# A nanobody against a DUF192 domain protein

The target was a DUF192 domain-containing protein from Lentisphaerota: MKSLITSILLLCLLPKTLCADKPRYWPLLIGDMFFDKIELALTDEEQQKGLMWRRKLEPEQGMLFVYQSERMLSFWMKNTLLPLDIVFLDRDGVVVAIKEMQPEPGQGEQESLQEYERRLPSYGSELPAAYALELKQGSCAMLGLQVGDKIELHTLALQKMRAQSVK

The starting binder was a nanobody of 119 residues: EVQLVESGGGVVQPGGSLRLSCAASGSISDDSATAWYRQAPGKQRELVALILFLTSTKSADSVKGRFTISRVNAKDTVYLQMNSLRPEDTALYYCYMMDFDELGTASYWGQGTLVTVSS

Co-folded model of the target and the binder:
């Protein structure tokens, strides 16, 4: 007695959470450059993942991390393969810190998660920030971006999208 | 599915003006981003003008002071006013829109409208 259809039906019953959703993009104009492929990290899950495992990042791509309120932010390069620039922004979109972040050797086969995480450098906002923007390393220099510059984020629209996403 | 239809292209002499229109077939939110791009023969497509959320505008350096993007709130229509046209403005002009929802961002391109600037 053969049950060929049962195997296919079981595969179709897997939760959609196993399929990656398409990234949500946000338009940013920084200096004279338009970035139309900035991914939003709105939820805790998206923020924990960040740009982990990415092997390529085009110049118009990046990730904007959106937090509900200002706080001291701290980032690492856990499972992150590409060198990045990070821009920390206050609630008004004013740059409060810029850092260059370097990849670290990946977790070793004999290395526990705790051992791995303990050796990762930390990159902090230095002042309270409500947003963090990750770009391909070198982008901030090319744009001439400095602490004190303002990036137009349209923060009301971003916070509306964040609130809708965390429901 | 939203479709974008450009119009207003044509042949114009140097120094002349044209107004391009881009009409959306469906509702576009106020939180959208709209832009005009152009592509001359043998060149890459380039951004010409951008309006973010009806309030923030930017133009490429090559067209600053000559081209103006606008959007009319009572219509789902975006305009590009092109003044003091030059032969190097000859290109196929495309309308672009990004619209947002909680599941993702939708991007739409029009088919293009041709602008030719020649004597």

Residues are numbered sequentially along each chain, not by an antibody scheme. All structures and binding effects here were computed rather than measured, and may be mistaken.

The site centred on the target's Tyr25–Trp26–Pro27 loop, the strand residues Leu29 and Phe34, and nearby Asp32, Asp36 and His154. The binder met this largely hydrophobic surface mainly with CDR2 and CDR3. Each step mutated the working design, the best so far, and was compared with it.

## Step 1: p.Phe53Tyr

For the p.Phe53Tyr variant, predicted binding strength grew. In CDR2, Phe53 had rested against the target's Trp26, Pro27 and His154. Tyrosine hydrogen-bonded to Trp26 and the Pro27 backbone while packing against Glu152, Leu153 and His154. Its hydroxyl probably satisfied polar groups that phenylalanine could not. Binder Tyr96 also reached target Phe34. This became the working design.

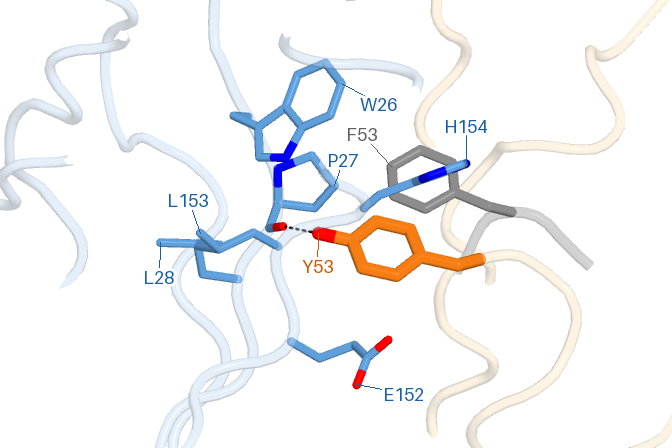
The p.Phe53Tyr mutation near target Trp26, Pro27 and His154, with the old side chain gray, the new one orange and target residues blue. Only one of the repeated predictions is pictured each time, with dashes for its possible hydrogen bonds; only those that persist from model to model count as bonds in the text.

## Step 2: p.Asp30Ile/p.Ser56Leu/p.Leu103Asp/p.Thr105Ser

Under these mutations, the modelled interface became stronger. In CDR2, Leu56 reached the target's Leu29 and Glu152, where serine had made no lasting contact. In CDR3, Ser105 kept threonine's hydrogen bond to the target's Tyr25 backbone but lost its packing. Position 103 still only grazed target Arg24, and position 30 stayed uninvolved. The added nonpolar contact may have helped, though no mutation was isolated. All four were carried forward.

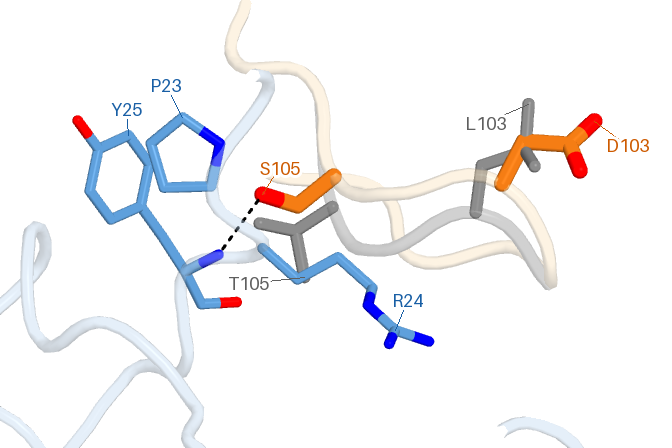
The p.Thr105Ser/p.Leu103Asp mutations beside target Pro23, Arg24 and Tyr25.

## Step 3: p.Tyr53Gly

Evaluating p.Tyr53Gly suggested much poorer binding. Glycine removed the ring and hydroxyl that had linked the target's Trp26–Pro27 and Glu152–His154 loops, and no reliable binding mode emerged. Tyr53 therefore appeared to be an anchor, and it was retained.

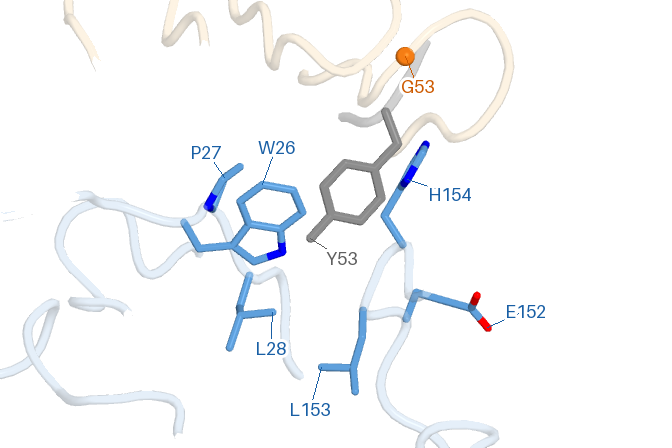
The p.Tyr53Gly mutation with target Trp26, Pro27 and Glu152–His154.

## Step 4: p.Tyr53Ser/p.Lys58Met/p.Tyr96Phe/p.Phe100Glu

Following these mutations, the complex was predicted to be far less stable. The binder docked differently, with Ser53 and Glu100 disengaged where aromatic rings had met the target's Trp26. Met58 lay against target Leu29 and Phe34 but lost lysine's salt bridge to Asp32. Phe96 gave up a hydrogen bond to target Asp36 and moved from Phe34 to Trp26. Any of these losses could have contributed, and the variant was discarded.

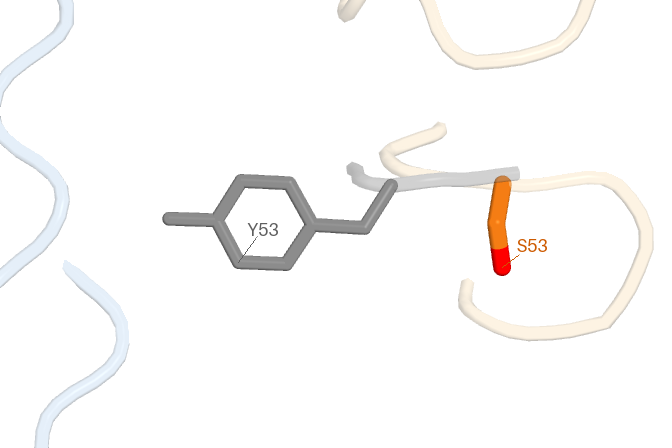
The p.Tyr53Ser mutation, with the old binder laid onto the new pose and no target residue near enough to draw.

## Step 5: p.Ser32Leu/p.Leu54Asp

For this variant, computed binding strength rose. In CDR1, Ser32 had made no lasting contact, whereas leucine covered the target's Trp26 and Pro27, plausibly shielding their rings from water. Position 54 stayed off the target. Binder Phe100 traded target Pro27 for Met161, and binder Leu56 left Leu29. Leu32 seemed the likelier contributor, but was not tested alone. Both mutations entered the working design.

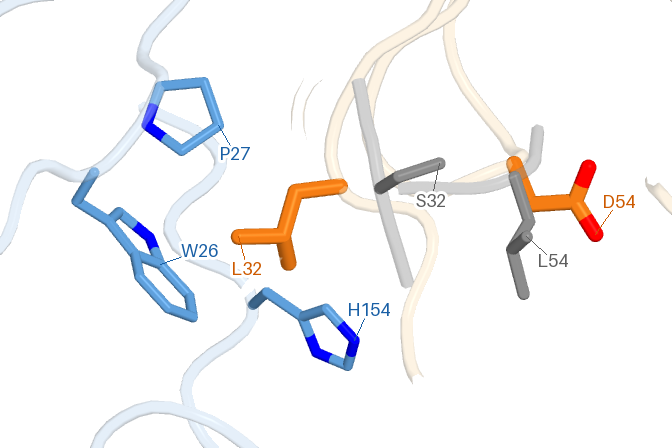
The p.Ser32Leu/p.Leu54Asp mutations near target Trp26, Pro27 and His154.

## Step 6: p.Leu52Ile/p.Tyr53Gly/p.Met98Leu/p.Ala106Glu

Under this set, the predicted interface became weaker. The binder shifted, and Gly53 replaced none of tyrosine's contacts. Ile52 kept the target's Pro27 but exchanged Leu28 and Leu29 for Phe34 and His154, while Leu98 lost methionine's contact with Trp26. Glu106, previously an uninvolved alanine, formed a salt bridge with target Lys22. The new contacts may have cushioned the loss of Tyr53, but the set was dropped.

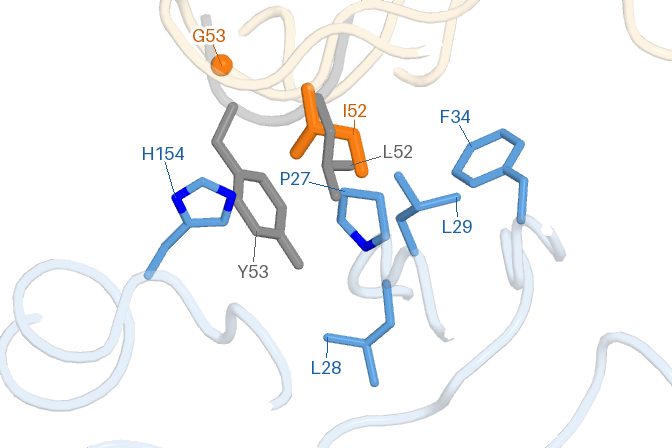
The p.Leu52Ile/p.Tyr53Gly mutations near target Pro27, Phe34 and His154, with the old binder laid onto the new pose.

## Step 7: p.Leu32Asp/p.Leu52Tyr

Assessing this pair suggested far poorer binding. The two leucines had covered the target from Trp26 to Leu29, and the variant had no dependable pose. Aspartate may have been costly to bury, or tyrosine too bulky. Both leucines stayed.

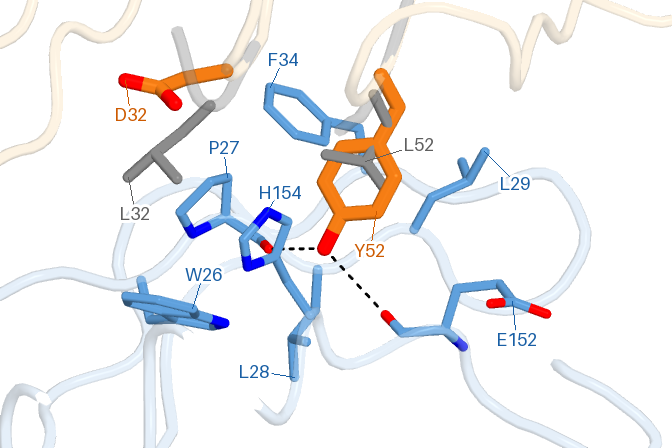
The p.Leu52Tyr/p.Leu32Asp mutations with target Trp26–Leu29 and Phe34.

## Step 8: p.Leu32Tyr/p.Leu52Asn/p.Tyr53Asn/p.Leu56Lys

Following these mutations, the modelled complex was much less stable. It could not be placed with confidence, leaving no new contacts to interpret. Asparagines replaced the central side chains on the target's Pro27, probably stripping away nonpolar surface, while the leucines on target Trp26 and Glu152 also changed. None was kept.

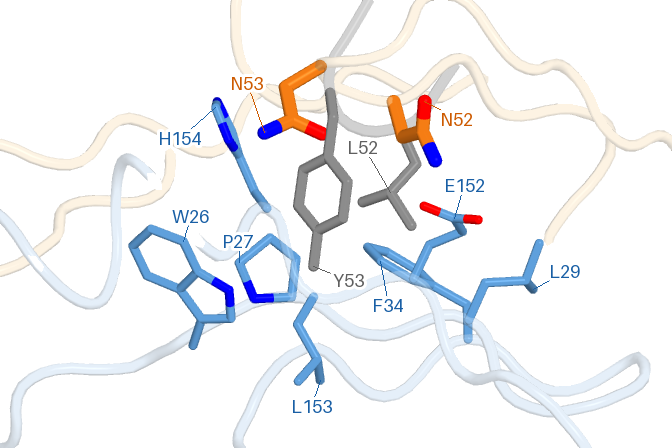
The p.Tyr53Asn/p.Leu52Asn mutations near target Trp26, Pro27 and His154, with the variant laid onto the earlier design's pose.

## Step 9: p.Leu32Glu/p.Lys58Arg/p.Tyr96Glu/p.Gly104Ala

For this variant, predicted binding strength shrank sharply. Glu32 still lay on the target's Trp26 and Pro27, but brought charge to those rings. In CDR3, Glu96 lost tyrosine's contacts with target Phe34 and Asp36 and put a like charge near the latter. Arg58 gained a salt bridge to target Asp32 and a hydrogen bond to the Gly31 backbone, while Ala104 lost a marginal contact with Arg24. The glutamates plausibly outweighed arginine's gains, and the variant was rejected.

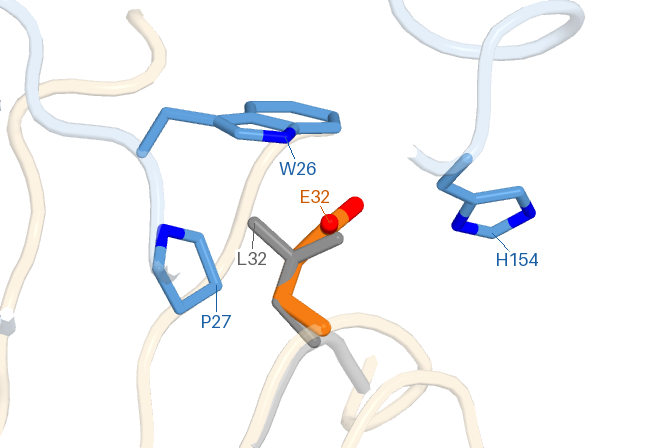
The p.Leu32Glu mutation beside target Trp26, Pro27 and His154.

## Step 10: p.Tyr53Lys/p.Met98Tyr

Under this pair, the computed interface became far weaker, with no trustworthy pose. Lysine could not reproduce Tyr53's flat ring, and a rigid tyrosine may have fitted poorly where flexible Met98 had followed the target's Tyr25–Pro27 loop. The working design was unchanged.

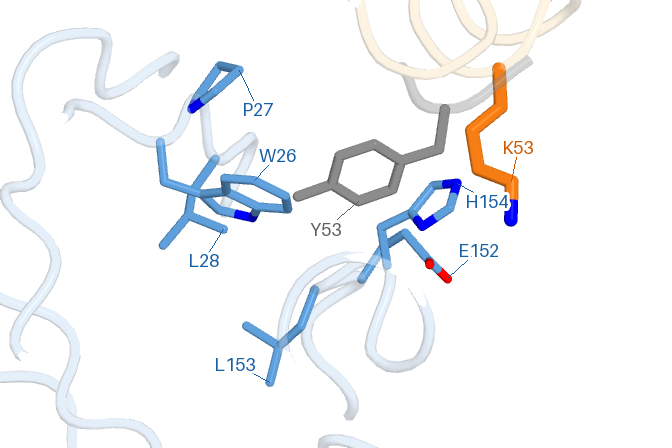
The p.Tyr53Lys mutation with target Trp26, Pro27 and Glu152–His154.

## Step 11: p.Leu32Thr/p.Leu52Gln/p.Tyr53Trp/p.Tyr96Arg

Modelling these mutations suggested much poorer binding. The binder moved, Thr32 disengaged, and Gln52 only brushed the target's Pro27. Trp53 touched target His154 but lacked tyrosine's hydrogen bonds, hinting that aromaticity alone was insufficient. Arg96 formed a salt bridge with target Asp36, which apparently could not offset the lost packing. The set was discarded.

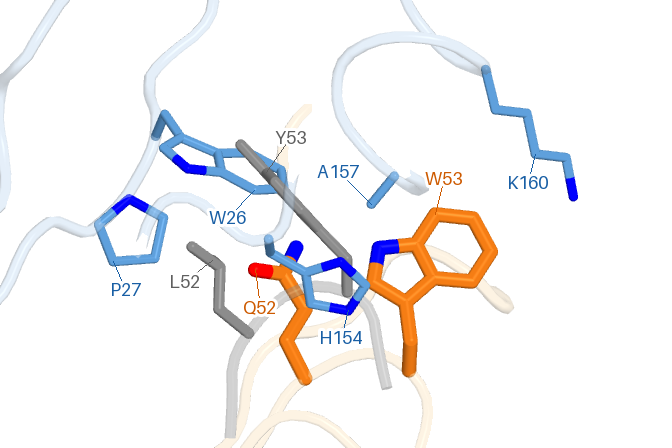
The p.Tyr53Trp/p.Leu52Gln mutations near target Trp26, Pro27 and His154, with the old binder laid onto the new pose.

## Step 12: p.Leu50Arg

Following p.Leu50Arg, the complex was expected to be far less stable. In CDR2, Leu50 had sat against the target's Phe34, and arginine alone left no credible binding mode. A long, charged side chain probably could not fit this hydrophobic spot. Leucine was retained.

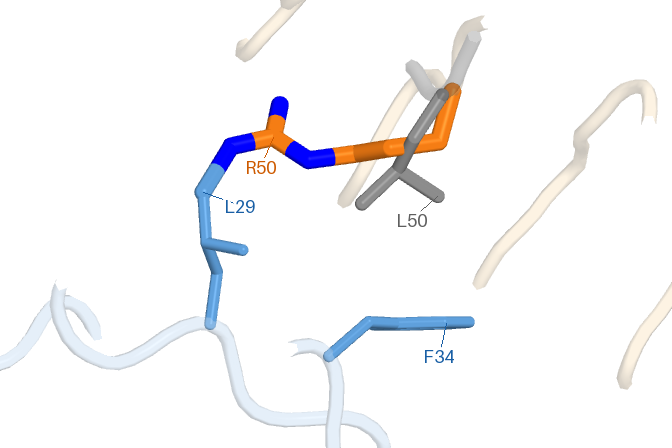
The p.Leu50Arg mutation beside target Leu29 and Phe34.

## Step 13: p.Leu50Gly/p.Lys58His

For this variant, modelled binding strength fell steeply. Gly50 lost the contact with target Phe34, and binder Tyr53 lost its hydrogen bond to Trp26. His58 preserved lysine's packing on target Leu29 and Asp32 and added a hydrogen bond to the Asp32 backbone. The gap at position 50 was thus the likelier cause. Neither mutation was kept.

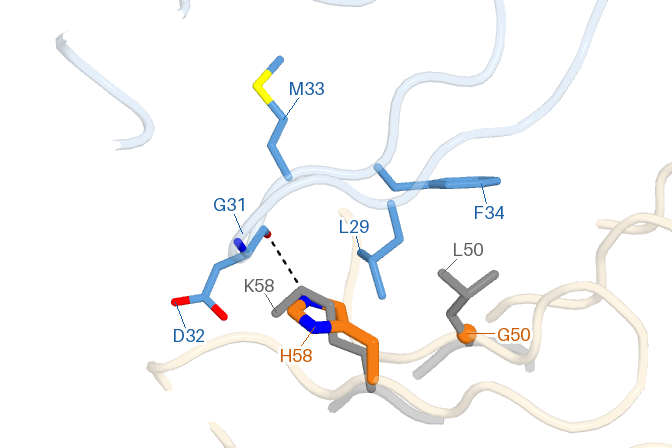
The p.Lys58His/p.Leu50Gly mutations near target Leu29, Asp32 and Phe34.

## Step 14: p.Leu32Tyr/p.Leu52Phe

Under these mutations, the predicted interface became much weaker. Tyr32 lost leucine's hold on the target's Trp26 and Pro27, while Phe52 kept Pro27 and Leu29 but lost Leu28. The binder shifted and its Tyr53 lost both hydrogen bonds, suggesting that the larger rings had displaced this anchor. The leucines remained.

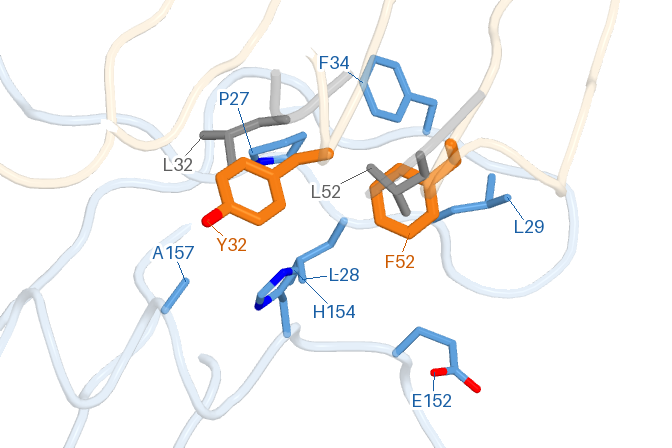
The p.Leu52Phe/p.Leu32Tyr mutations near target Pro27, Leu28 and Leu29.

## Step 15: p.Lys58Tyr

Evaluating p.Lys58Tyr suggested essentially unchanged binding. Tyrosine lay against the target's Leu29 and Asp32 as lysine had, so a positive charge seemed dispensable there. With no clear gain, Lys58 stayed.

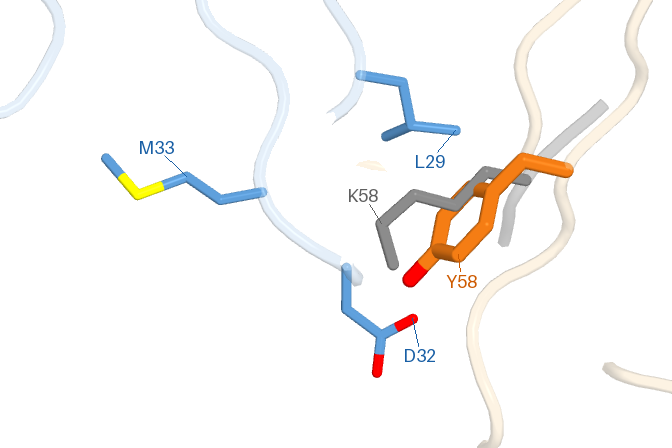
The p.Lys58Tyr mutation beside target Leu29, Asp32 and Met33.

## What the target wants

The best design came from step 5, carried the mutations of steps 1, 2 and 5, and was predicted to bind far better than the start: EVQLVESGGGVVQPGGSLRLSCAASGSISIDLATAWYRQAPGKQRELVALILYDTLTKSADSVKGRFTISRVNAKDTVYLQMNSLRPEDTALYYCYMMDFDEDGSASYWGQGTLVTVSS

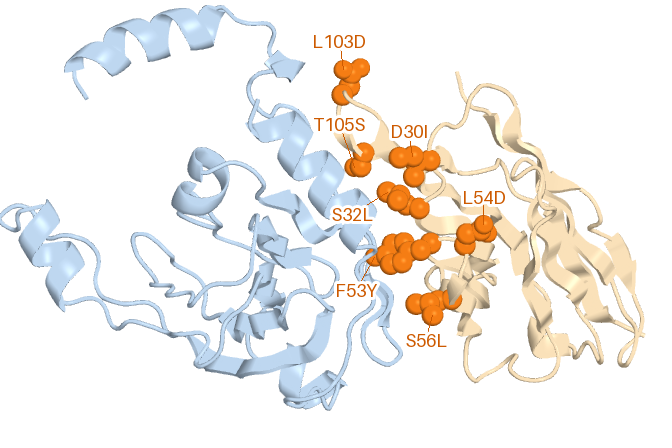
The final complex, with the target pale blue, the binder pale orange and side chains differing from the start as orange spheres.

The predictions favored tyrosine at binder position 53, packing between two target loops and hydrogen-bonding to Trp26 and the Pro27 backbone. Around it, they favored medium-sized hydrophobic side chains: binder Leu32 and Met98 on the target's Trp26 and Pro27, Leu52 on Pro27–Leu29, and Leu50 on Phe34. Binder Tyr96 matched target Phe34 and Asp36 with a ring and a hydroxyl, while position 58 accepted lysine or tyrosine.

The predictions argued against removing the Tyr53 side chain or placing arginine at position 50. Charge or bulky rings at position 32, polar or aromatic residues at 52, and an acid at 96 also looked unfavorable, although these appeared only in combinations. New salt bridges did not rescue variants that had disturbed the hydrophobic centre.